Antibody binding to a PBSX family transcriptional regulator

The target is a transcriptional regulator of the PBSX family, and the sequence used here may be just one domain of it.

Target sequence: MKKRSLKAGRIEAGYTQEELAYKIGIAKSTYNLKENGKRNFTEKEMIMISYILNKTMDELFLEKRLT

Its binding site comprises the helical residues Ile11, Glu12, Ala13, Glu19, Tyr22, Lys23, Met48, Tyr51 and Ile52, along with the loop residues Gly14 and Tyr15.

The binder is an antibody Fv that starts as: VH: QVQLVQSGAEVKKPGASVKVSCKAFGYTFTDHMMHWVRQAPGQGLEWVGWIKPDSGLTRYAQKFQGRVTMTRDTSISTAYMELSRLRSDDTAVYYCARLSSGPHDYFDSWGQGTMVTVSS VL: DIQMTQSPSSVSASVGDRVTIACQASQYIDDDLNWYQQRPGKAPQLLIYAASNLQSGVPSRFSGSGSGTDFTLTINSLQPEDFATYYCQQGFIREFTFGGGTKLEIK

Structure prediction before any mutation:
Amino acid sequence: MKKRSLKAGRIEAGYTQEELAYKIGIAKSTYNLKENGKRNFTEKEMIMISYILNKTMDELFLEKRLT
Amino acid sequence: QVQLVQSGAEVKKPGASVKVSCKAFGYTFTDHMMHWVRQAPGQGLEWVGWIKPDSGLTRYAQKFQGRVTMTRDTSISTAYMELSRLRSDDTAVYYCARLSSGPHDYFDSWGQGTMVTVSS
Amino acid sequence: DIQMTQSPSSVSASVGDRVTIACQASQYIDDDLNWYQQRPGKAPQLLIYAASNLQSGVPSRFSGSGSGTDFTLTINSLQPEDFATYYCQQGFIREFTFGGGTKLEIK
């Protein structure tokens, strides 16, 4: 599923996909796949992102139903 | 070669607004975030917020939320910070600072500062 | 947010001395700690980024170390132009915070 809340939080915090991927230690292309819902984030990655974006895991990763 | 040139000193009364400009030279203005940092006389540095010049997206420190507006004009490579409903404790030097574009975030260039004095 | 604590708040030293300034983050910030120098009446200038990387044009007598929460700026063989205020700043999250500053005064 696409990570719309994550994308909004990332943009709100001022990060490109490349910048946030670097901070969590994954390739830009891997981050793109994960943010677009084609691969899952690990628990470690979700915790790191939550900390970096200063938002809860629920705010970022609790997705709403896609149409 | 990178240079940030700010507008001149301002004296304001409480309740007024001030708009400080920061003109960028020597780099592609839209490639770097612009931050604003202030320093009250004899005090430390305080982060005010940032603007992304390419999109116009902004984020402000909580204490300034609702009183600060950051804008830019990409055609003249200029960032602006407007602070409203001024109080005496807003008296400070206001700096613009360019954020690095690499993997690490740091301020690699600073404007000369704009003194804003708020007195009745 | 991440609070940055610098110590000491001021230090008095002589030309030629070695000075060490500490900075502590309230949370883990990896190596994303920057140091700035501010001379009286001037804008801050970058000295060190990402804990230990010297900015271009900064003299080699300046060095930085640390990771996680505890960081140190060291000035070897202090020079007259080094009498200034020094600030640490976390660069880990983009709601940046600064230490309270350390004023280095000539003895």
């Amino acid at each position: 599923m696409k990570k719309r809340s994550l994308k909004a939080g990332r943009i709100e915090a001022g990060y490109t996909q490349e910048e946030l991927a670097y901070k969590i230690g994954i390739a830009k292309s891997t981050y793109n796949l994960k943010e677009n819902g084609k691969r899952n984030f690990t628990e470690k990655e979700m915790i790191m992102i939550s900390y970096i974006l200063n938002k809860t895991m629920d705010e970022l990763f609790l997705e709403k139903r896609l149409t | 070669q990178v240079q940030l040139v700010q507008s001149g000193a301002e004296v304001k009364k409480p309740g007024a607004s001030v708009k400080v400009s920061c003109k960028a030279f020597g780099y592609t203005f839209t490639d770097h975030m612009m931050h604003w940092v202030r320093q009250a006389p004899g005090q430390g540095l305080e982060w005010v917020g940032w603007i992304k010049p390419d999109s116009g997206l902004t984020r402000y420190a909580q204490k300034f939320q609702g009183r600060v507006t950051m804008t830019r004009d990409t055609s003249i490579s200029t960032a602006y910070m407007e602070l409203s409903r001024l109080r005496s404790d807003d008296t400070a030097v206001y700096y613009c600072a360019r954020l690095s574009s690499g993997p690490h975030d740091y301020f690699d260039s600073w404007g000369q500062g704009t003194m804003v004095t708020v007195s009745s | 947010d991440i609070q940055m604590t610098q110590s000491p708040s001021s230090v008095s030293a002589s030309v030629g001395d070695r000075v060490t300034i500490a900075c502590q983050a309230s949370q883990y910030i990896d190596d994303d700690l920057n140091w700035y120098q501010q001379r009286p009446g001037k804008a801050p200038q970058l000295l060190i980024y990402a804990a230990s990387n010297l900015q271009s044009g900064v003299p080699s007598r300046f060095s930085g170390s640390g990771s996680g929460t505890d960081f140190t700026l060291t000035i070897n063989s202090l020079q007259p132009e080094d009498f200034a205020t020094y600030y640490c700043q976390q660069g880990f999250i983009r709601e940046f915070t600064f230490g309270g500053g350390t004023k280095l005064e000539i003895k």

Binder residues are marked VH or VL, and all others belong to the target. Numbering is sequential along each chain. Every structure and effect described here is computed, not measured. Each mutant is made from and compared with the template, the best design so far.

1. Is VH p.Leu99Asn bad news for predicted binding? Result: No, good news: predicted binding rises, and this mutant becomes the template. Neither side chain at this CDR-H3 position keeps a steady contact with the target. Elsewhere, VL Ile2 settles against target Tyr51, while VH Arg59 loses its salt bridge and hydrogen bond to target Glu12. These shifts do not clearly explain the gain.

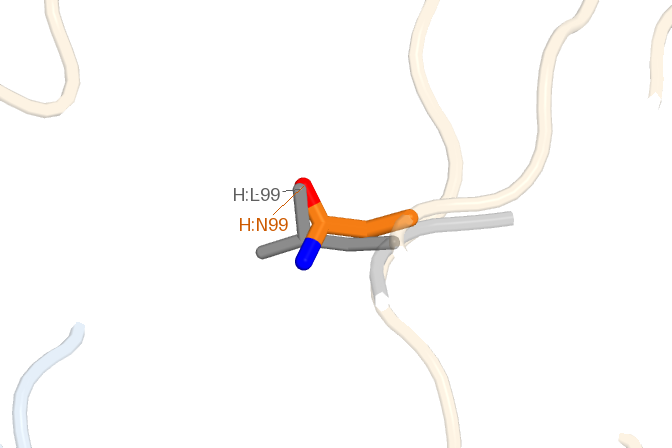
VH p.Leu99Asn, with the old side chain gray and the new one orange; target residues, blue in close-ups, are too distant to be drawn here. Here and below, any dashes link polar atoms that lie close in one sampled model; the text follows the consensus of the predictions, so the two can differ.

2. In what direction, if any, would VL p.Phe92Glu move predicted binding? Result: Sharply downward. In the template, this CDR-L3 phenylalanine rests against target Tyr51 and Ile52, and its backbone hydrogen-bonds to Lys23. The mutant cannot be placed reliably on the target. A charged carboxylate is probably a poor substitute for an aromatic ring on this hydrophobic patch.

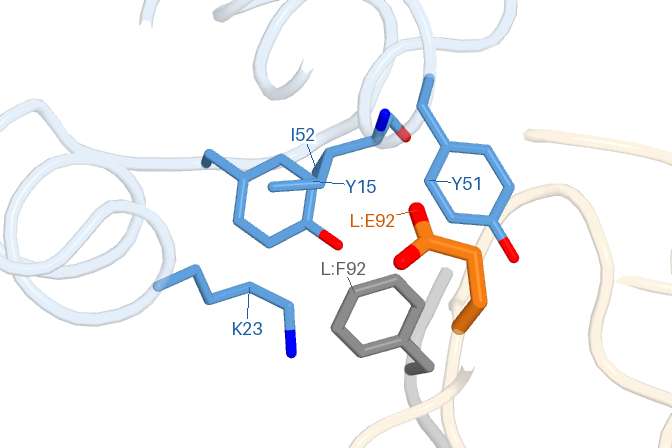
VL p.Phe92Glu laid onto the template's pose, with target Tyr15, Lys23, Tyr51 and Ile52.

3. Would VL p.Arg94Tyr be expected to raise or lower binding? Result: Lower it, most likely by a lot. The CDR-L3 arginine forms a salt bridge with target Glu19, lies against Tyr15 and hydrogen-bonds to the Gly14 backbone. No dependable binding arrangement emerges with tyrosine, perhaps because it has no positive charge to pair with the glutamate.

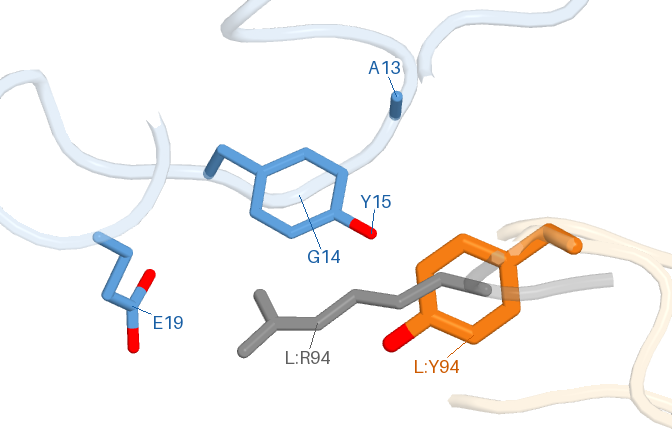
VL p.Arg94Tyr laid onto the template's pose, with target Ala13, Gly14, Tyr15 and Glu19.

4. Does VL p.Arg94Gly compromise predicted binding? Result: Yes, severely. Glycine removes both the charge that meets target Glu19 and the long side chain beside Tyr15, and the mutant's placement is uncertain. Since a tiny residue fares poorly too, tyrosine's bulk is unlikely to be the whole explanation for the previous loss.

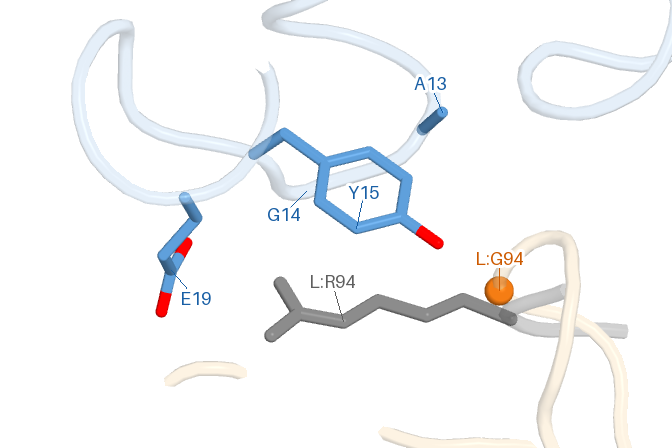
VL p.Arg94Gly laid onto the template's pose, with target Ala13, Gly14, Tyr15 and Glu19.

5. Is the target predicted to be bound less tightly after VL p.Arg94Lys? Result: No, more tightly, and this mutant becomes the template. Lysine keeps the salt bridge with target Glu19, nestles against Gly14 and Tyr15, and exchanges the hydrogen bond to Gly14 for one from its own backbone to Tyr15. This suggests that positive charge is the main requirement here. Elsewhere, VH His104 gains packing with target Tyr22 and VL Tyr28 with target Met48, although VL Ile2 leaves target Tyr51 and VH Asp105 approaches the like charge of target Glu19.

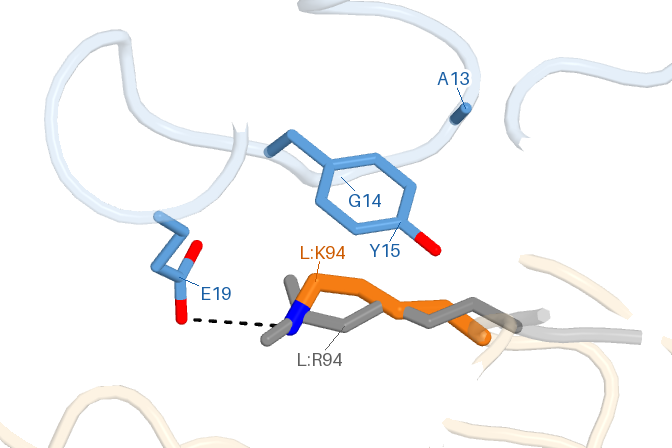
VL p.Arg94Lys, with target Ala13, Gly14, Tyr15 and Glu19.

6. Is VH p.His104Val bad news for predicted binding? Result: Yes, it suffers greatly. The CDR-H3 histidine both leans on target Tyr22 and hydrogen-bonds to it, whereas the mutant yields no trustworthy pose. Valine's short, nonpolar side chain presumably cannot replace a ring able to do both jobs.

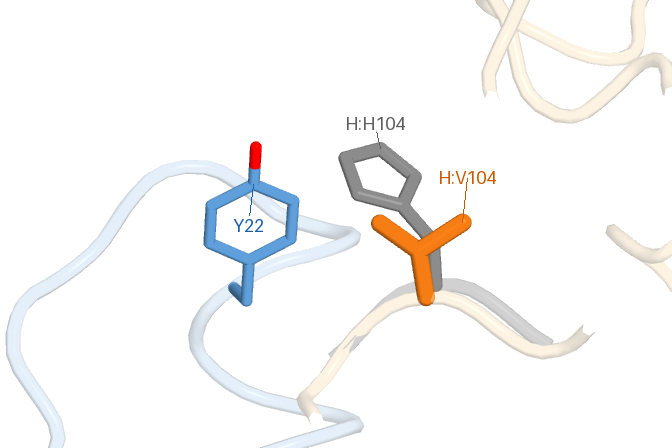
VH p.His104Val laid onto the template's pose, with target Tyr22.

7. In what direction, if any, would VH p.Arg59Tyr move predicted binding? Result: Far downward. In the current template, this CDR-H2 arginine hydrogen-bonds to the backbone of target Glu12 and sits against Ala13. Tyrosine only grazes Glu12, and a new hydrogen bond from the VL Gly91 backbone to target Lys23 does not compensate. Arginine's flexible reach and positive charge may suit this acidic spot better.

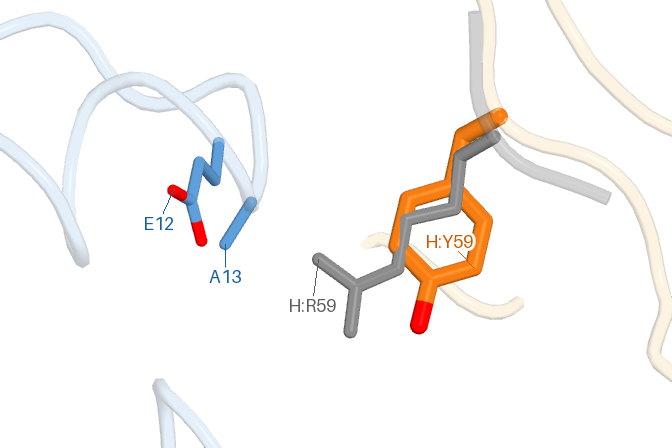
VH p.Arg59Tyr, with target Glu12 and Ala13.

8. Would VL p.Ile93Trp be expected to raise or lower binding? Result: Lower it, most likely by a wide margin. The CDR-L3 isoleucine contacts target Ile52. Tryptophan reaches Met48 and Tyr51 as well, but the antibody sits differently on the target. The large ring probably does not fit the original arrangement, so broader contact at one residue need not mean a better interface.

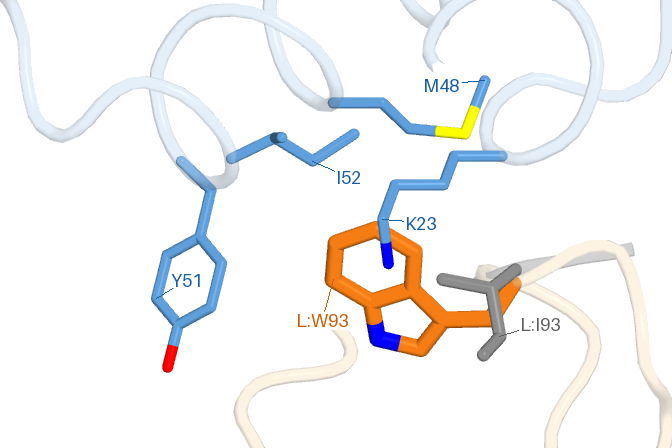
VL p.Ile93Trp, with the template laid onto the new pose beside target Lys23, Met48, Tyr51 and Ile52.

9. Does VL p.Ile93Leu compromise predicted binding? Result: No, it roughly matches the template, which is kept. Leucine meets target Ile52 as isoleucine does, suggesting that a hydrophobic side chain of this size is enough. VH Arg59 loses its packing with target Ala13, and VL Tyr28 with target Met48, at little apparent cost.

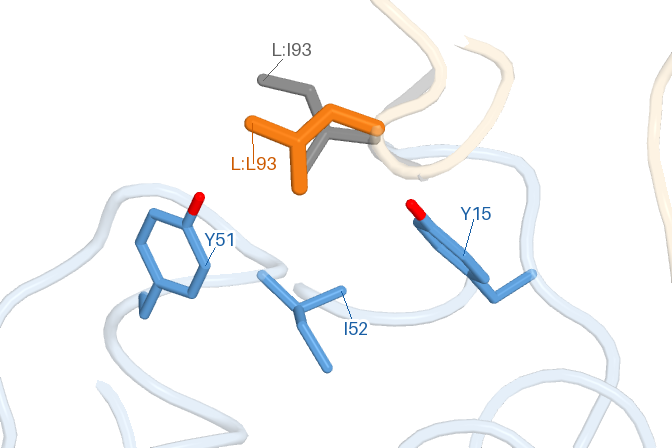
VL p.Ile93Leu, with target Tyr15, Tyr51 and Ile52.

10. Is the target predicted to be bound less tightly after VH p.Arg59Thr? Result: Yes, much less tightly. The template's arginine reaches target Ala13 and the Glu12 backbone, while the mutant has no well-defined position on the target. Threonine is short and uncharged, and either property could account for the loss.

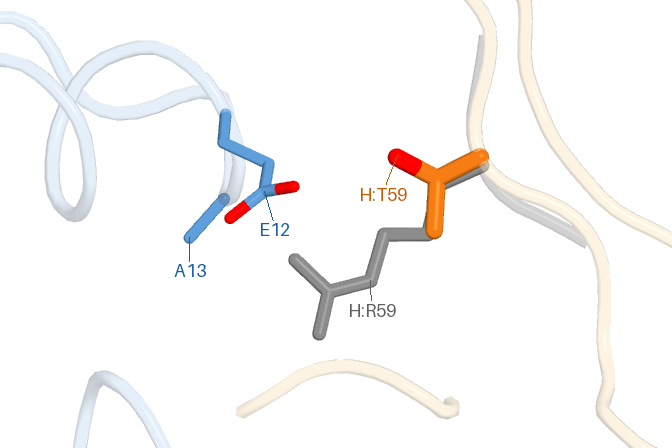
VH p.Arg59Thr laid onto the template's pose, with target Glu12 and Ala13.

11. Is VL p.Asp30Ser bad news for predicted binding? Result: No, good news: predicted binding rises, and this mutant becomes the template. Neither residue at this CDR-L1 position holds a lasting target contact, and VH Arg59 loses its packing with target Ala13. Removing a negative charge may help indirectly, but the contacts do not explain the improvement.

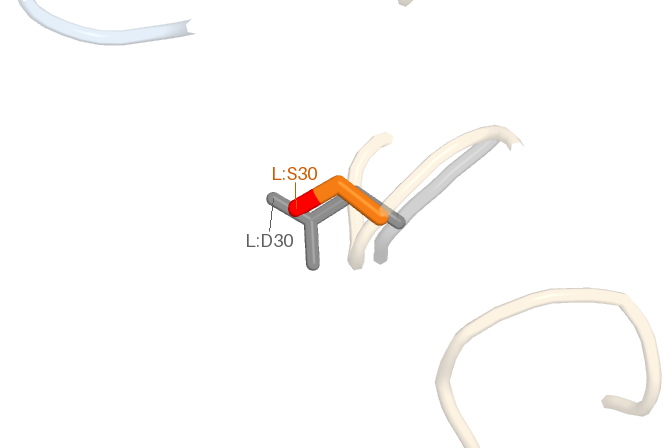
VL p.Asp30Ser, with no target residue near enough to be drawn.

12. In what direction, if any, would VL p.Lys94Tyr move predicted binding? Result: Steeply downward. The replacement removes the lysine that pairs with target Glu19 and lies along Gly14 and Tyr15. As in mutant 3, tyrosine leaves the binding arrangement unresolved, strengthening the inference that this position needs a positive charge.

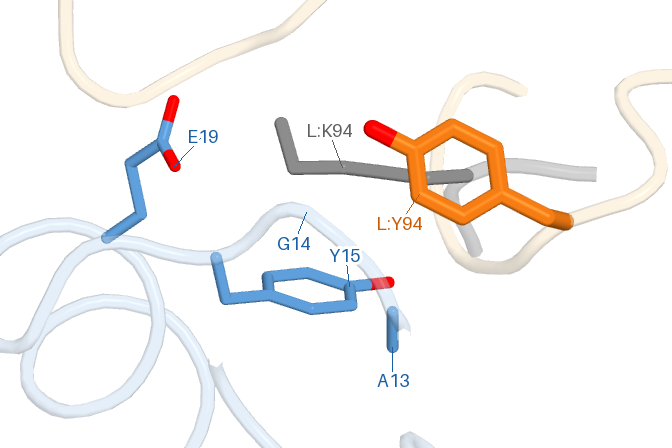
VL p.Lys94Tyr laid onto the template's pose, with target Ala13, Gly14, Tyr15 and Glu19.

13. Would VH p.Arg59Gln be expected to raise or lower binding? Result: Lower it, most likely. In this template the arginine only brushes target Glu12 and Ala13, and glutamine retains just a faint contact with Ala13. Such light contacts explain little, though glutamine may miss a longer-range attraction to the glutamate.

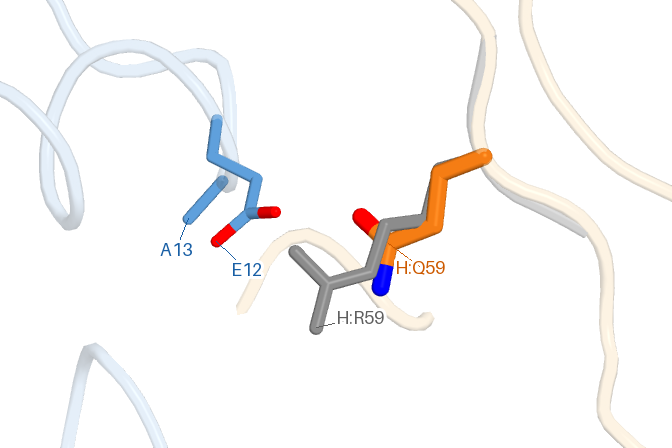
VH p.Arg59Gln, with target Glu12 and Ala13.

14. Does VL p.Ile29Tyr compromise predicted binding? Result: Yes, it does. The CDR-L1 isoleucine makes marginal contact with target Tyr51, and tyrosine has no consistent target contact. Neighboring VL Tyr28 loses its packing with target Met48 and its backbone hydrogen bond to Tyr51, although VL Ile2 gains contact with target Tyr51. The larger side chain may be displacing the loop.

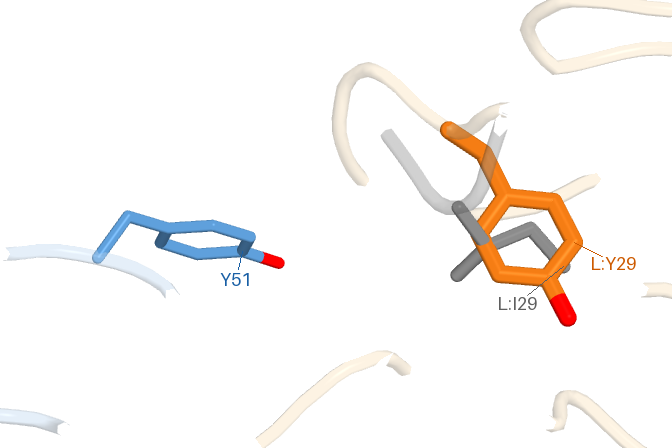
VL p.Ile29Tyr, with target Tyr51.

15. Is the target predicted to be bound less tightly after VH p.Arg59Trp? Result: Yes, far less tightly. Tryptophan presses against target Glu12 and Ala13, which arginine only skims, so lost contact is not the explanation. Like tyrosine, threonine and glutamine, it lacks a positive charge, which may matter more here than close packing.

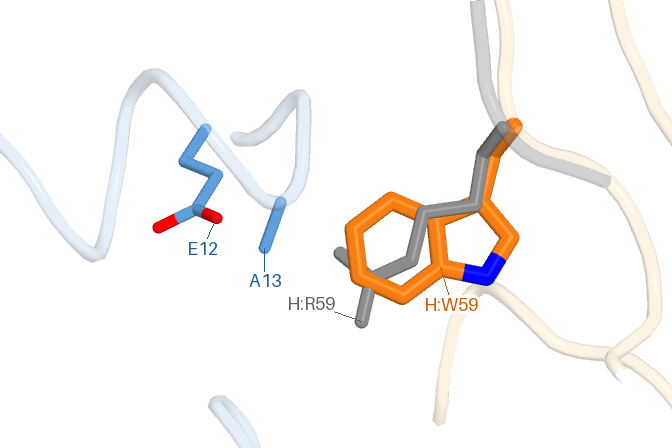
VH p.Arg59Trp, with target Glu12 and Ala13.

16. On the current template, is VL p.Phe92Glu bad news for predicted binding? Result: Yes, it suffers heavily. The phenylalanine now lies against target Lys23, Tyr51 and Ile52, with hydrogen bonds from its backbone to Tyr15 and Lys23. Glutamate again gives no reliable pose. Even with a target lysine nearby, an acid seems unable to stand in for the hydrophobic ring.

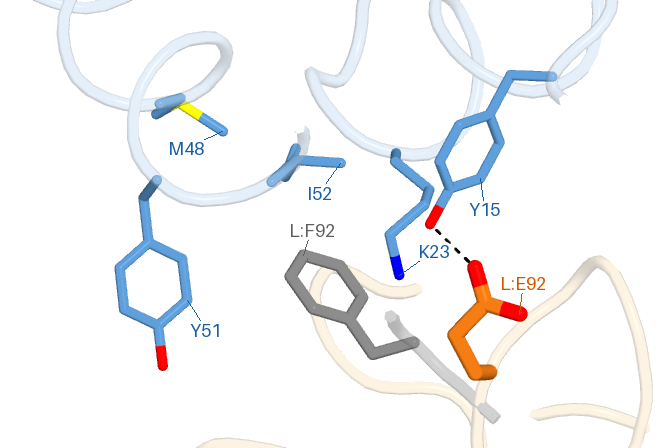
VL p.Phe92Glu, with target Tyr15, Lys23, Met48, Tyr51 and Ile52.

17. In what direction, if any, would VH p.Pro103Lys move predicted binding? Result: In neither; it stays about level, and the template is kept. Proline and lysine both rest on target Tyr22, and VH Arg59 regains packing with target Ala13. Lysine's hydrocarbon stem probably supplies the nonpolar surface that proline offers at this CDR-H3 position.

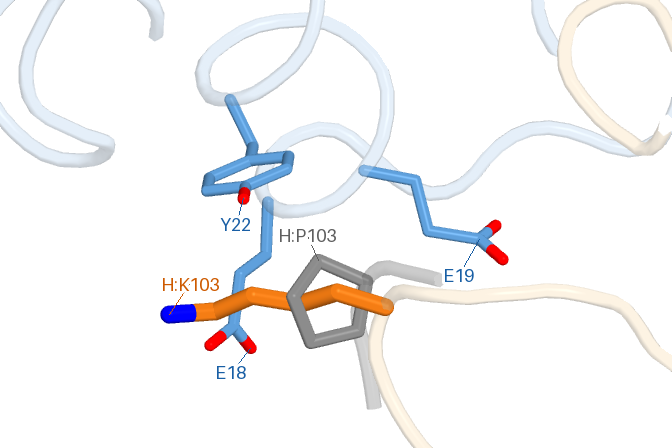
VH p.Pro103Lys, with target Glu18, Glu19 and Tyr22.

The best design overall is mutant 11, which carries VH p.Leu99Asn, VL p.Arg94Lys and VL p.Asp30Ser. Its predicted binding is far better than that of the starting design, and its interface is modelled with moderate confidence.

Final sequence: VH: QVQLVQSGAEVKKPGASVKVSCKAFGYTFTDHMMHWVRQAPGQGLEWVGWIKPDSGLTRYAQKFQGRVTMTRDTSISTAYMELSRLRSDDTAVYYCARNSSGPHDYFDSWGQGTMVTVSS VL: DIQMTQSPSSVSASVGDRVTIACQASQYISDDLNWYQQRPGKAPQLLIYAASNLQSGVPSRFSGSGSGTDFTLTINSLQPEDFATYYCQQGFIKEFTFGGGTKLEIK

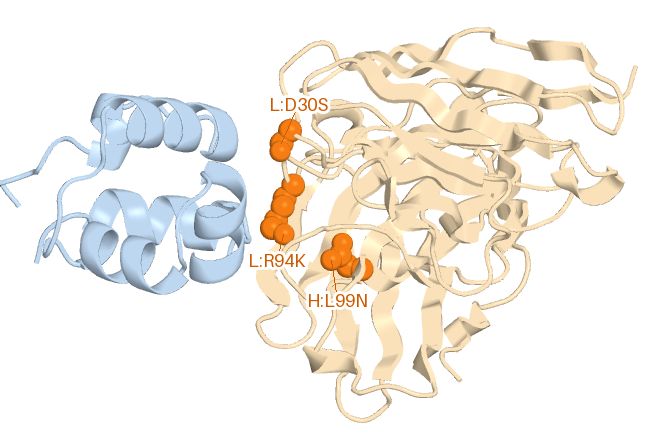
The final complex, with the target pale blue, the binder pale orange and the side chains that differ from the start as orange spheres.

Against this target, the predictions favor a CDR-L3 that combines hydrophobic packing with a salt bridge. That means a nonpolar ring such as VL Phe92 against target Tyr51 and Ile52, isoleucine or leucine at VL 93, and a positive residue, preferably lysine, at VL 94 facing target Glu19. They also favor VH His104 against target Tyr22 and VH Arg59 near target Glu12, despite the arginine's light contact. VH 103 accepts proline or lysine, while VH Asn99 and VL Ser30 appear to help indirectly.

Other modelled contacts are untested by replacement. These include VH Trp50 and VH Lys52 around target Gly14, VL Gln27 and VL Tyr28 at target Tyr51, and the salt bridge from VL Asp32 to target Lys23.

The predictions argue against an acid at VL 92, uncharged residues at VL 94 or VH 59, valine at VH 104, and bulky aromatics at VL 93 or VL 29.